Student: The target is a NIPSNAP domain-containing protein: MIVDHRVYTIRPTRVADWVALYREKGYPLQERYLGRCLGWYVPVEGRHDQVVHLWAYEDQADRERRRAALYADPDWQAYLAEMKRADLLLTMENRILAPTDFSPVP

The starting nanobody, numbered sequentially along its chain, is: EVQLVESGGGLVQAGGSLRLSCAASGFTFSFYLMGWYRQAPGKQRVVVASITAGGNRIYPDSVKGRFTISRDNAKNTVYLQMNSLKPEDTAVYYCAKESAAYPGEFDHWGQGTQVTVSS

Predicted complex (target, then binder):
Amino acid sequence: MIVDHRVYTIRPTRVADWVALYREKGYPLQERYLGRCLGWYVPVEGRHDQVVHLWAYEDQADRERRRAALYADPDWQAYLAEMKRADLLLTMENRILAPTDFSPVP
Amino acid sequence: EVQLVESGGGLVQAGGSLRLSCAASGFTFSFYLMGWYRQAPGKQRVVVASITAGGNRIYPDSVKGRFTISRDNAKNTVYLQMNSLKPEDTAVYYCAKESAAYPGEFDHWGQGTQVTVSS
Repeated sequence: MIVDHRVYTIRPTRVADWVALYREKGYPLQERYLGRCLGWYVPVEGRHDQVVHLWAYEDQADRERRRAALYADPDWQAYLAEMKRADLLLTMENRILAPTDFSPVP
Repeated sequence: EVQLVESGGGLVQAGGSLRLSCAASGFTFSFYLMGWYRQAPGKQRVVVASITAGGNRIYPDSVKGRFTISRDNAKNTVYLQMNSLKPEDTAVYYCAKESAAYPGEFDHWGQGTQVTVSS
């Protein structure tokens, strides 16, 4: 089991706009194709221009296959084009993590 | 080896209810989209419910509001609650597992369980 910990930086003051577009058009597609969403968060303190989300997969090959299937979907390509036109996303960062044996969830 | 074993089918009067179960083994159940499809004699198979790994449920209009798919990841089991059954729901019902090679598609199913709805 692996966890993909993702952090996106959004244009200041535009996080709600990004979240609205993602909630409508992005998240349903990711939730269909990717593994398990462990959580989706906005910071309460710290970097208020960021969003944080975590996805569990069986292994790196599973992650690669699921992401390939998502990117082959024309609706996902349409969403990416709309997000590019909105120009709200500044950076995307991630880490691939392994859970410890004492983790209460992956 | 992937195994899917359906149960809970039978004969029921129109307006009645049945709950189908599917016991799964041979894969990490909690990571896969699961579904139910049905096949009436001489008809194509159609998906009547699917549930994502995260628990989001998807139904065609023909069963929406009457059928409920659910999953119990601790028991490696998926369920189909069928209410307000109609004679046109008569079919063999199959549990299905999402393909590891082609996410979003099904590639394994069980032997099926017969549901017969009498008028």

Tutor: All structures and outcomes here are computed predictions about the binding interface, not measurements.

Student: Could you help me understand how S30R affects recognition of the target?

Tutor: Predicted recognition suffers, so the starting design stays. Binder Ser30 in CDR1 grazes target Arg36, and the mutant has no reliable pose. Repulsion between the arginines may contribute in this background.

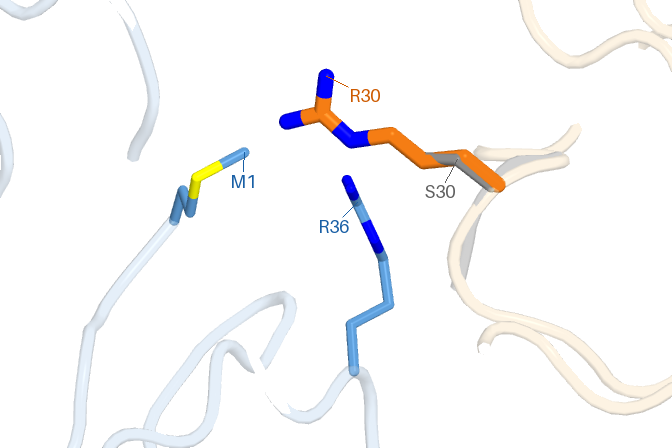
S30R overlaid on the earlier pose, with the old side chain gray, the new one orange, and target Met1 and Arg36 blue. These views use one predicted model apiece and draw its polar contacts as dashes; the description keeps to bonds found in a majority of the models.

Student: G55A+G104I would impair recognition. True?

Tutor: Not true; predicted recognition holds about steady, and neither change is kept. In CDR3, Ile104 packs against target Arg32 and Tyr33, which glycine only brushes. In CDR2, Ala55 loses glycine's faint contact with target Glu31. The effects may cancel, or both may be small.

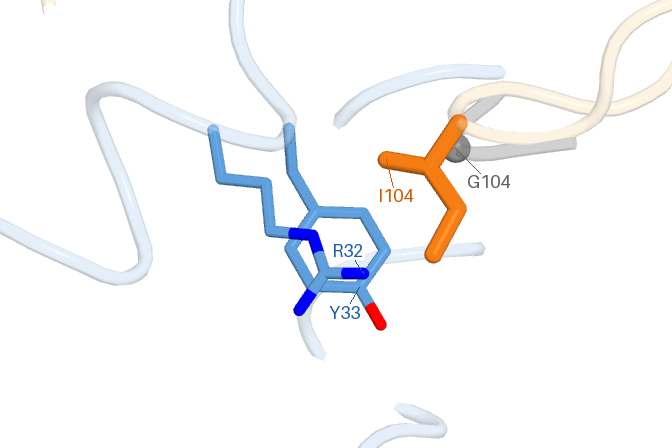
G104I beside target Arg32 and Tyr33.

Student: Should I58K go into affinity maturation?

Tutor: Yes; it boosts predicted binding and is carried forward. Ile58 in CDR2 has no lasting target contact, while lysine sits near the similarly positive target Arg32. The contacts don't explain the gain.

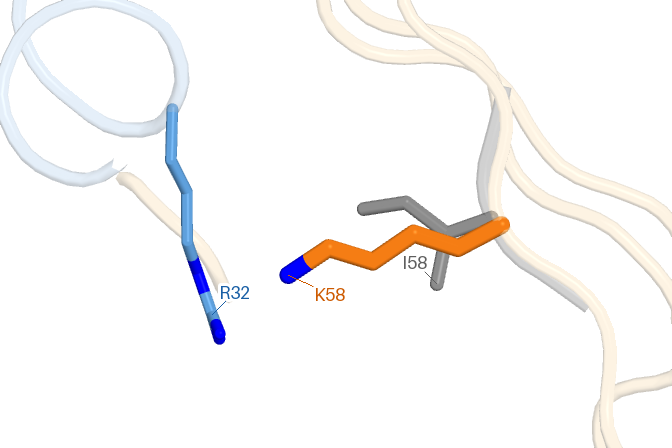
I58K beside target Arg32.

Student: Does binding get worse or better with F31D+N56R?

Tutor: Far worse, the predictions say. Phe31 in CDR1 nestles against target Met1, Arg36, Ala56, Tyr57 and Glu58, while Asn56 in CDR2 skims target Glu31. The mutant cannot be placed confidently, and this pair alone cannot apportion the blame.

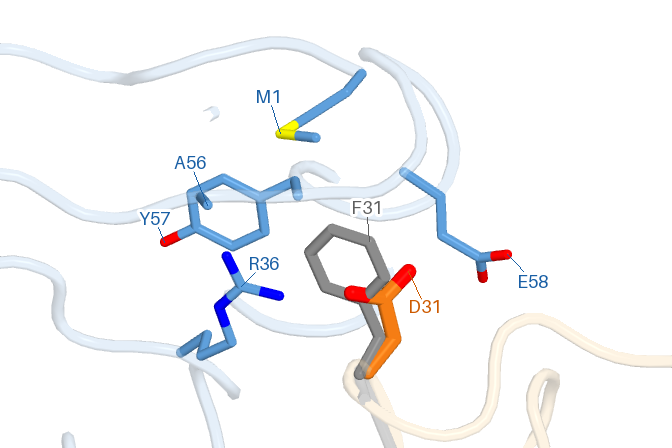
F31D from the double mutant, overlaid on the earlier pose with target Met1, Arg36, Ala56, Tyr57 and Glu58.

Student: What does F31D alone do to recognition?

Tutor: Predicted recognition suffers badly, again without a dependable pose. Besides packing, binder Phe31 makes a backbone hydrogen bond to target Arg66. Aspartate probably cannot fill the ring's space, and would bring negative charge near target Glu58. This change suffices for a large loss, leaving the effect of N56R unknown.

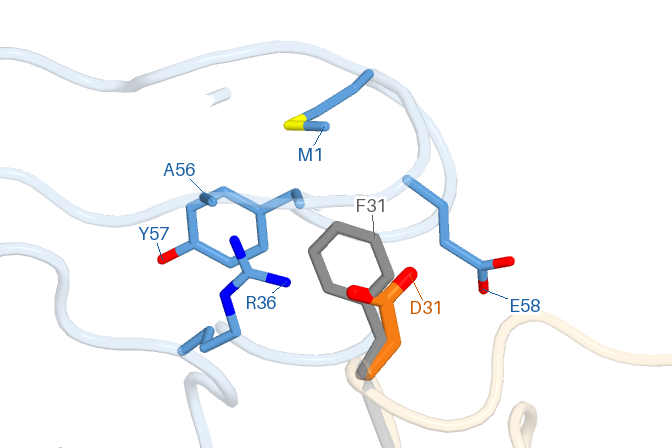
F31D overlaid on the earlier pose with target Met1, Arg36, Ala56, Tyr57 and Glu58.

Student: L33D would impair recognition. True?

Tutor: True, predicted recognition falls sharply. Leu33 in CDR1 only brushes target Arg32, yet with aspartate no convincing pose emerges. That light contact hardly explains the loss; perhaps leucine helps support the binder's loops.

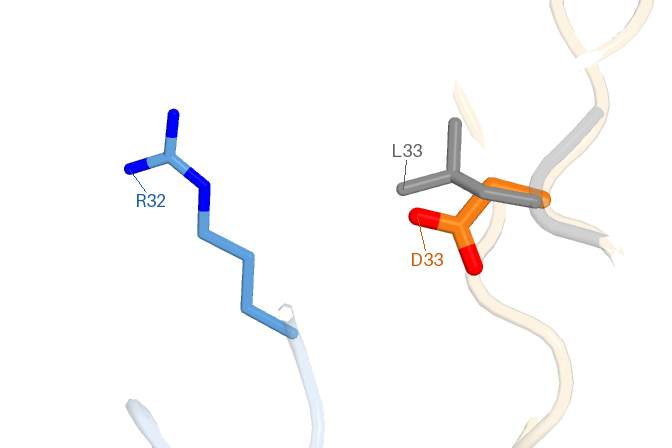
L33D beside target Arg32.

Student: Should Y32N+P103Q go into the maturation round?

Tutor: No; it severely undermines predicted binding. Tyr32 in CDR1 packs against and hydrogen-bonds to target Glu58, while Pro103 in CDR3 rests on the target's helical Arg65, Arg66 and Ala69. The mutant's placement is uncertain. Losing tyrosine's reach, proline's rigidity or both could be responsible.

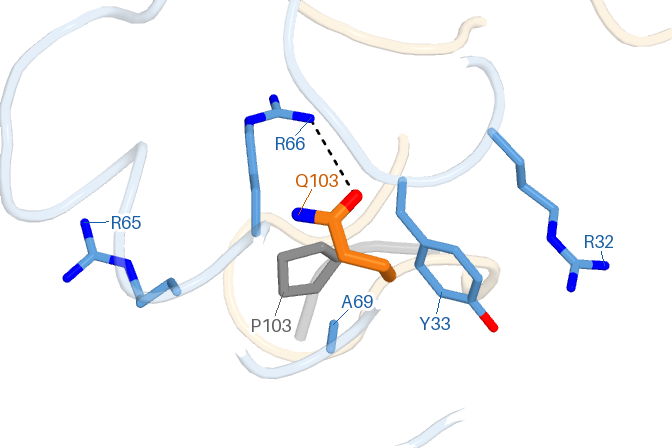
P103Q with target Arg32, Tyr33, Arg65, Arg66 and Ala69.

Student: Is binding worse or better with S30R+T52N?

Tutor: It is expected to be far worse. Thr52 in CDR2 hydrogen-bonds to and packs against target Glu31, and binder Ser30 lightly touches target Arg36. With both replaced, there is no trustworthy pose, and either change could contribute.

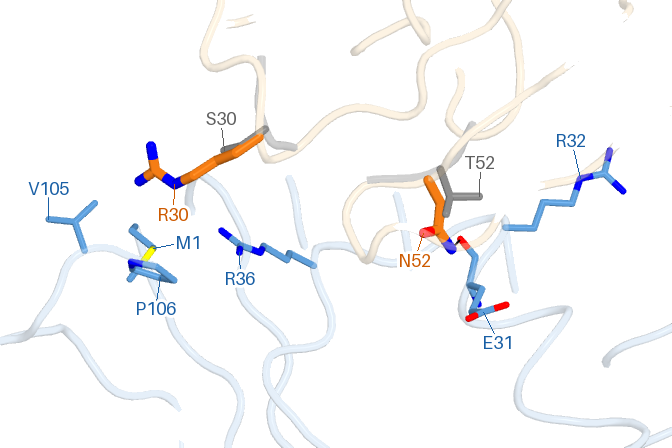
S30R+T52N with target Met1, Glu31, Arg32, Arg36, Val105 and Pro106.

Student: I wonder how G54N affects recognition.

Tutor: Predicted recognition improves, and G54N joins I58K in the best design so far. Gly54 in CDR2 scarcely reaches target Glu31. Asparagine hydrogen-bonds to the target backbone at Glu31, Gly35 and Cys37, and packs against target Glu31 and Arg36. Its amide can both donate and accept hydrogen bonds, which probably suits this exposed backbone.

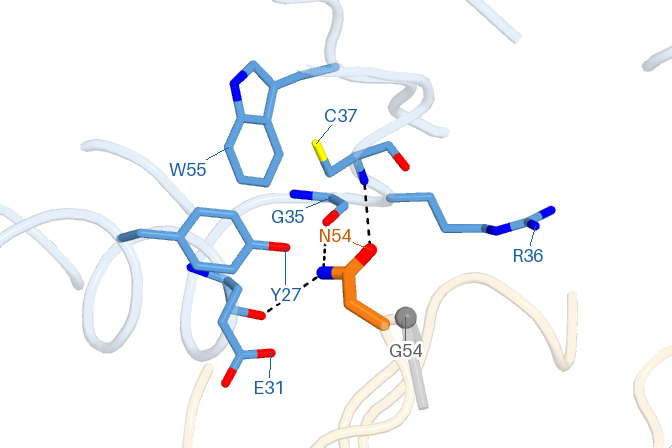
G54N with target Tyr27, Glu31, Gly35, Arg36, Cys37 and Trp55.

Student: L33I+T52N would impair recognition. True?

Tutor: True, the predicted loss is large. Binder Ile33 lacks leucine's light touch on target Arg32. Binder Asn52 still hydrogen-bonds to target Glu31 but loses threonine's packing, and binder Asn54 no longer rests against target Arg36. Together, these modest substitutions may disturb how CDR2 sits.

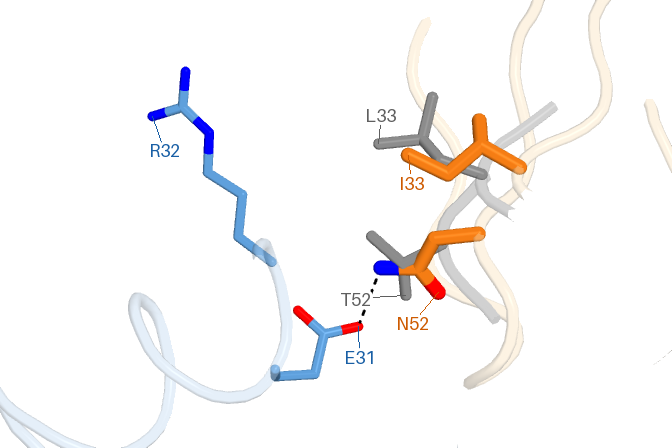
L33I+T52N beside target Glu31 and Arg32.

Student: Does Y32E+E98W belong in the maturation round?

Tutor: No; predicted binding is far weaker, with no reliable pose. Glu98 in CDR3 forms a salt bridge with target Arg66, which tryptophan cannot replace. Glutamate at binder position 32 would also confront target Glu58 with a like charge where tyrosine offers a hydrogen bond. Both explanations are plausible, but neither is isolated.

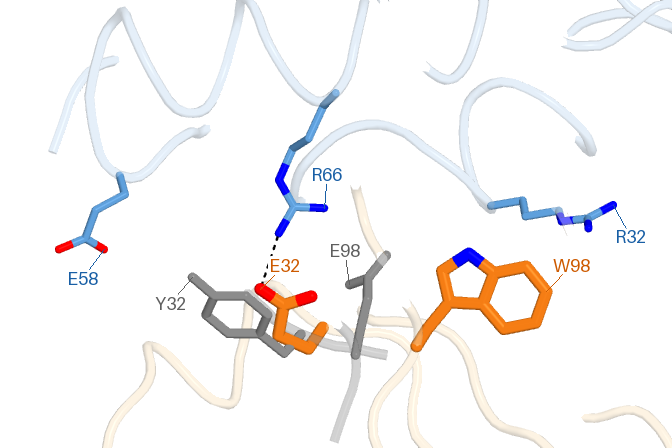
Y32E+E98W with target Arg32, Glu58 and Arg66.

Student: Does binding get worse or better with T52N alone?

Tutor: Far worse, by prediction. Binder Asn52 hydrogen-bonds to target Glu31 and adds a bond to its backbone, but threonine's packing disappears. The compact, branched shape of threonine seems to matter more than an extra hydrogen bond. This change could also account for the losses in both pairs containing it.

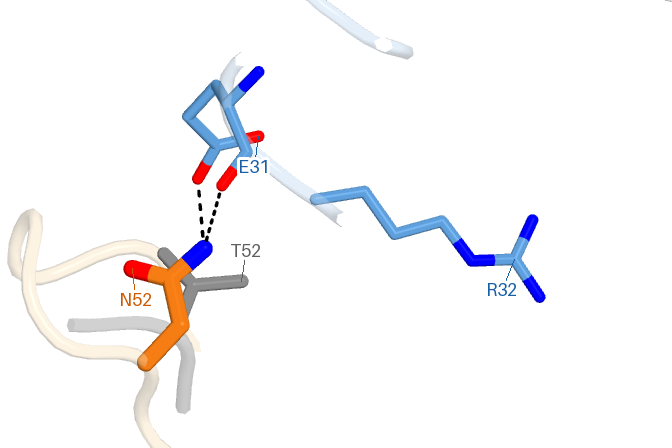
T52N beside target Glu31 and Arg32.

Student: Could you explain the effect of N54S on recognition?

Tutor: Predicted recognition suffers greatly, so binder Asn54 stays. Serine retains packing on target Glu31 and the backbone bond to Cys37, but loses the bonds to target Glu31 and Gly35. Target Arg36 loses its packing with binder positions 54 and 31, meeting binder Ala53 instead. Serine is probably too short to span this site.

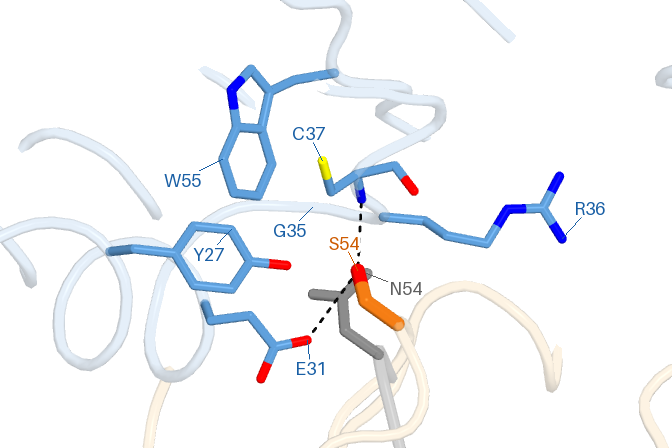
N54S with target Tyr27, Glu31, Gly35, Arg36, Cys37 and Trp55.

Student: A100K+G104I would impair recognition. True?

Tutor: Not true; predicted recognition improves, and both CDR3 changes are kept. Binder Lys100 preserves alanine's backbone hydrogen bond to target Arg65 and packs against it despite their like charges, while binder Pro103 loses that packing. Binder Ile104 lies against target Arg32 and Tyr33, which glycine hardly reaches. The larger side chains may fit these helices more snugly, though neither earns the credit alone.

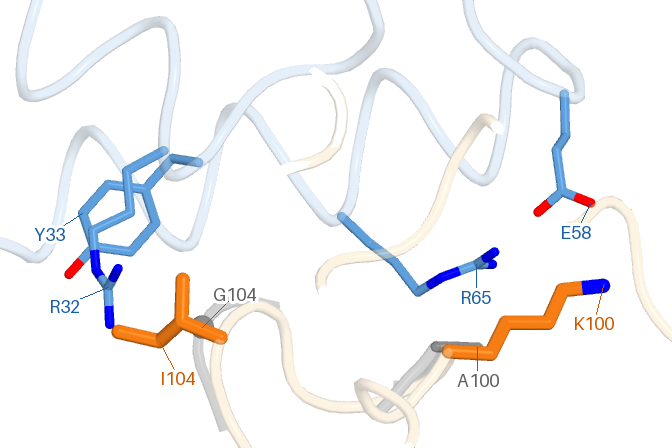
A100K+G104I with target Arg32, Tyr33, Glu58 and Arg65.

Student: Should S30R+K100A go into affinity maturation?

Tutor: Optional; predicted binding seems unaffected, so the best design so far stands. Binder Ser30 by now packs against target Arg36. Arginine does too, bringing like charges close, and adds a hydrogen bond to the backbone of target Pro106. Binder Ala100 keeps its backbone bond to target Arg65 but gives up lysine's packing. A gain and a loss may balance.

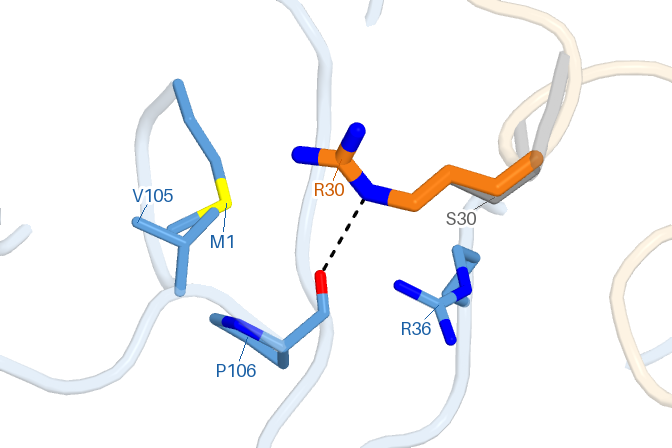
S30R with target Met1, Arg36, Val105 and Pro106.

Student: Can you tell me whether binding gets worse or better with S30R+Y102K?

Tutor: Better, according to the predictions, and both changes are kept. Binder Arg30 again retains serine's packing against target Arg36 and reaches the backbone of target Pro106, now with binder Lys100 present. Neither tyrosine nor lysine at CDR3 position 102 contacts the target steadily. The new bond may outweigh the charge repulsion here, but an indirect effect of Y102K is also possible.

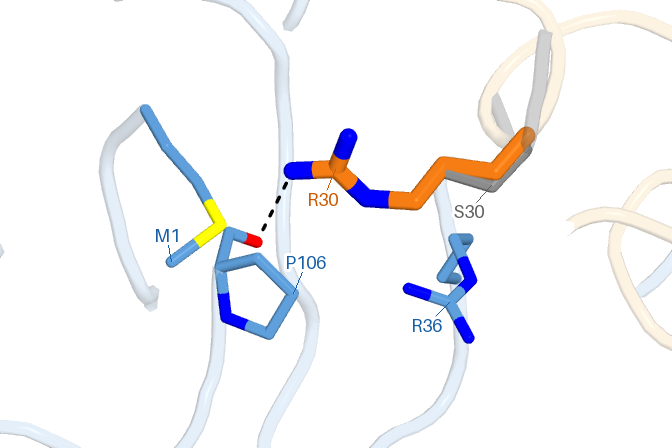
S30R with target Met1, Arg36 and Pro106.

Student: Which design ranks best overall?

Tutor: The one carrying S30R+G54N+I58K+A100K+Y102K+G104I. Its interface is confidently modelled, and it is predicted to bind far better than the start: EVQLVESGGGLVQAGGSLRLSCAASGFTFRFYLMGWYRQAPGKQRVVVASITANGNRKYPDSVKGRFTISRDNAKNTVYLQMNSLKPEDTAVYYCAKESKAKPIEFDHWGQGTQVTVSS

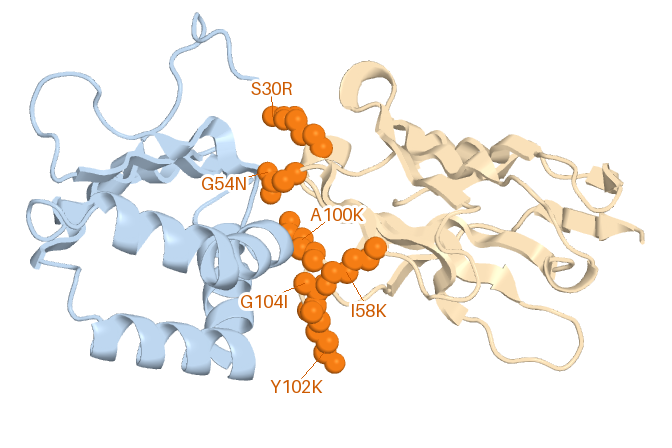
The whole final complex, with the target pale blue, the binder pale orange, and side chains that differ from the start as orange spheres.

Student: So what does this target want from a binder?

Tutor: The predictions favor close packing combined with well-placed hydrogen bonds. In CDR1, that means aromatic Phe31 against the target patch around Ala56 and Tyr57, with Thr28 and Tyr32 offering hydrogen bonds to target Glu58. In CDR2, it means compact Thr52 against target Glu31, and the amide of Asn54 reaching the target backbone.

In CDR3, they favor acidic Glu98 opposite target Arg66, with Lys100, Pro103 and hydrophobic Ile104 packing along the target's helices, although that evidence comes from paired changes. Binder Lys58 is favored for unclear reasons, and Arg30 seems to depend on its background. Positive charge near the target's arginines is therefore not automatically a problem.

The predictions argue against aspartate at binder positions 31 or 33, asparagine at 52 and serine at 54, and against the pairs Y32N+P103Q and Y32E+E98W.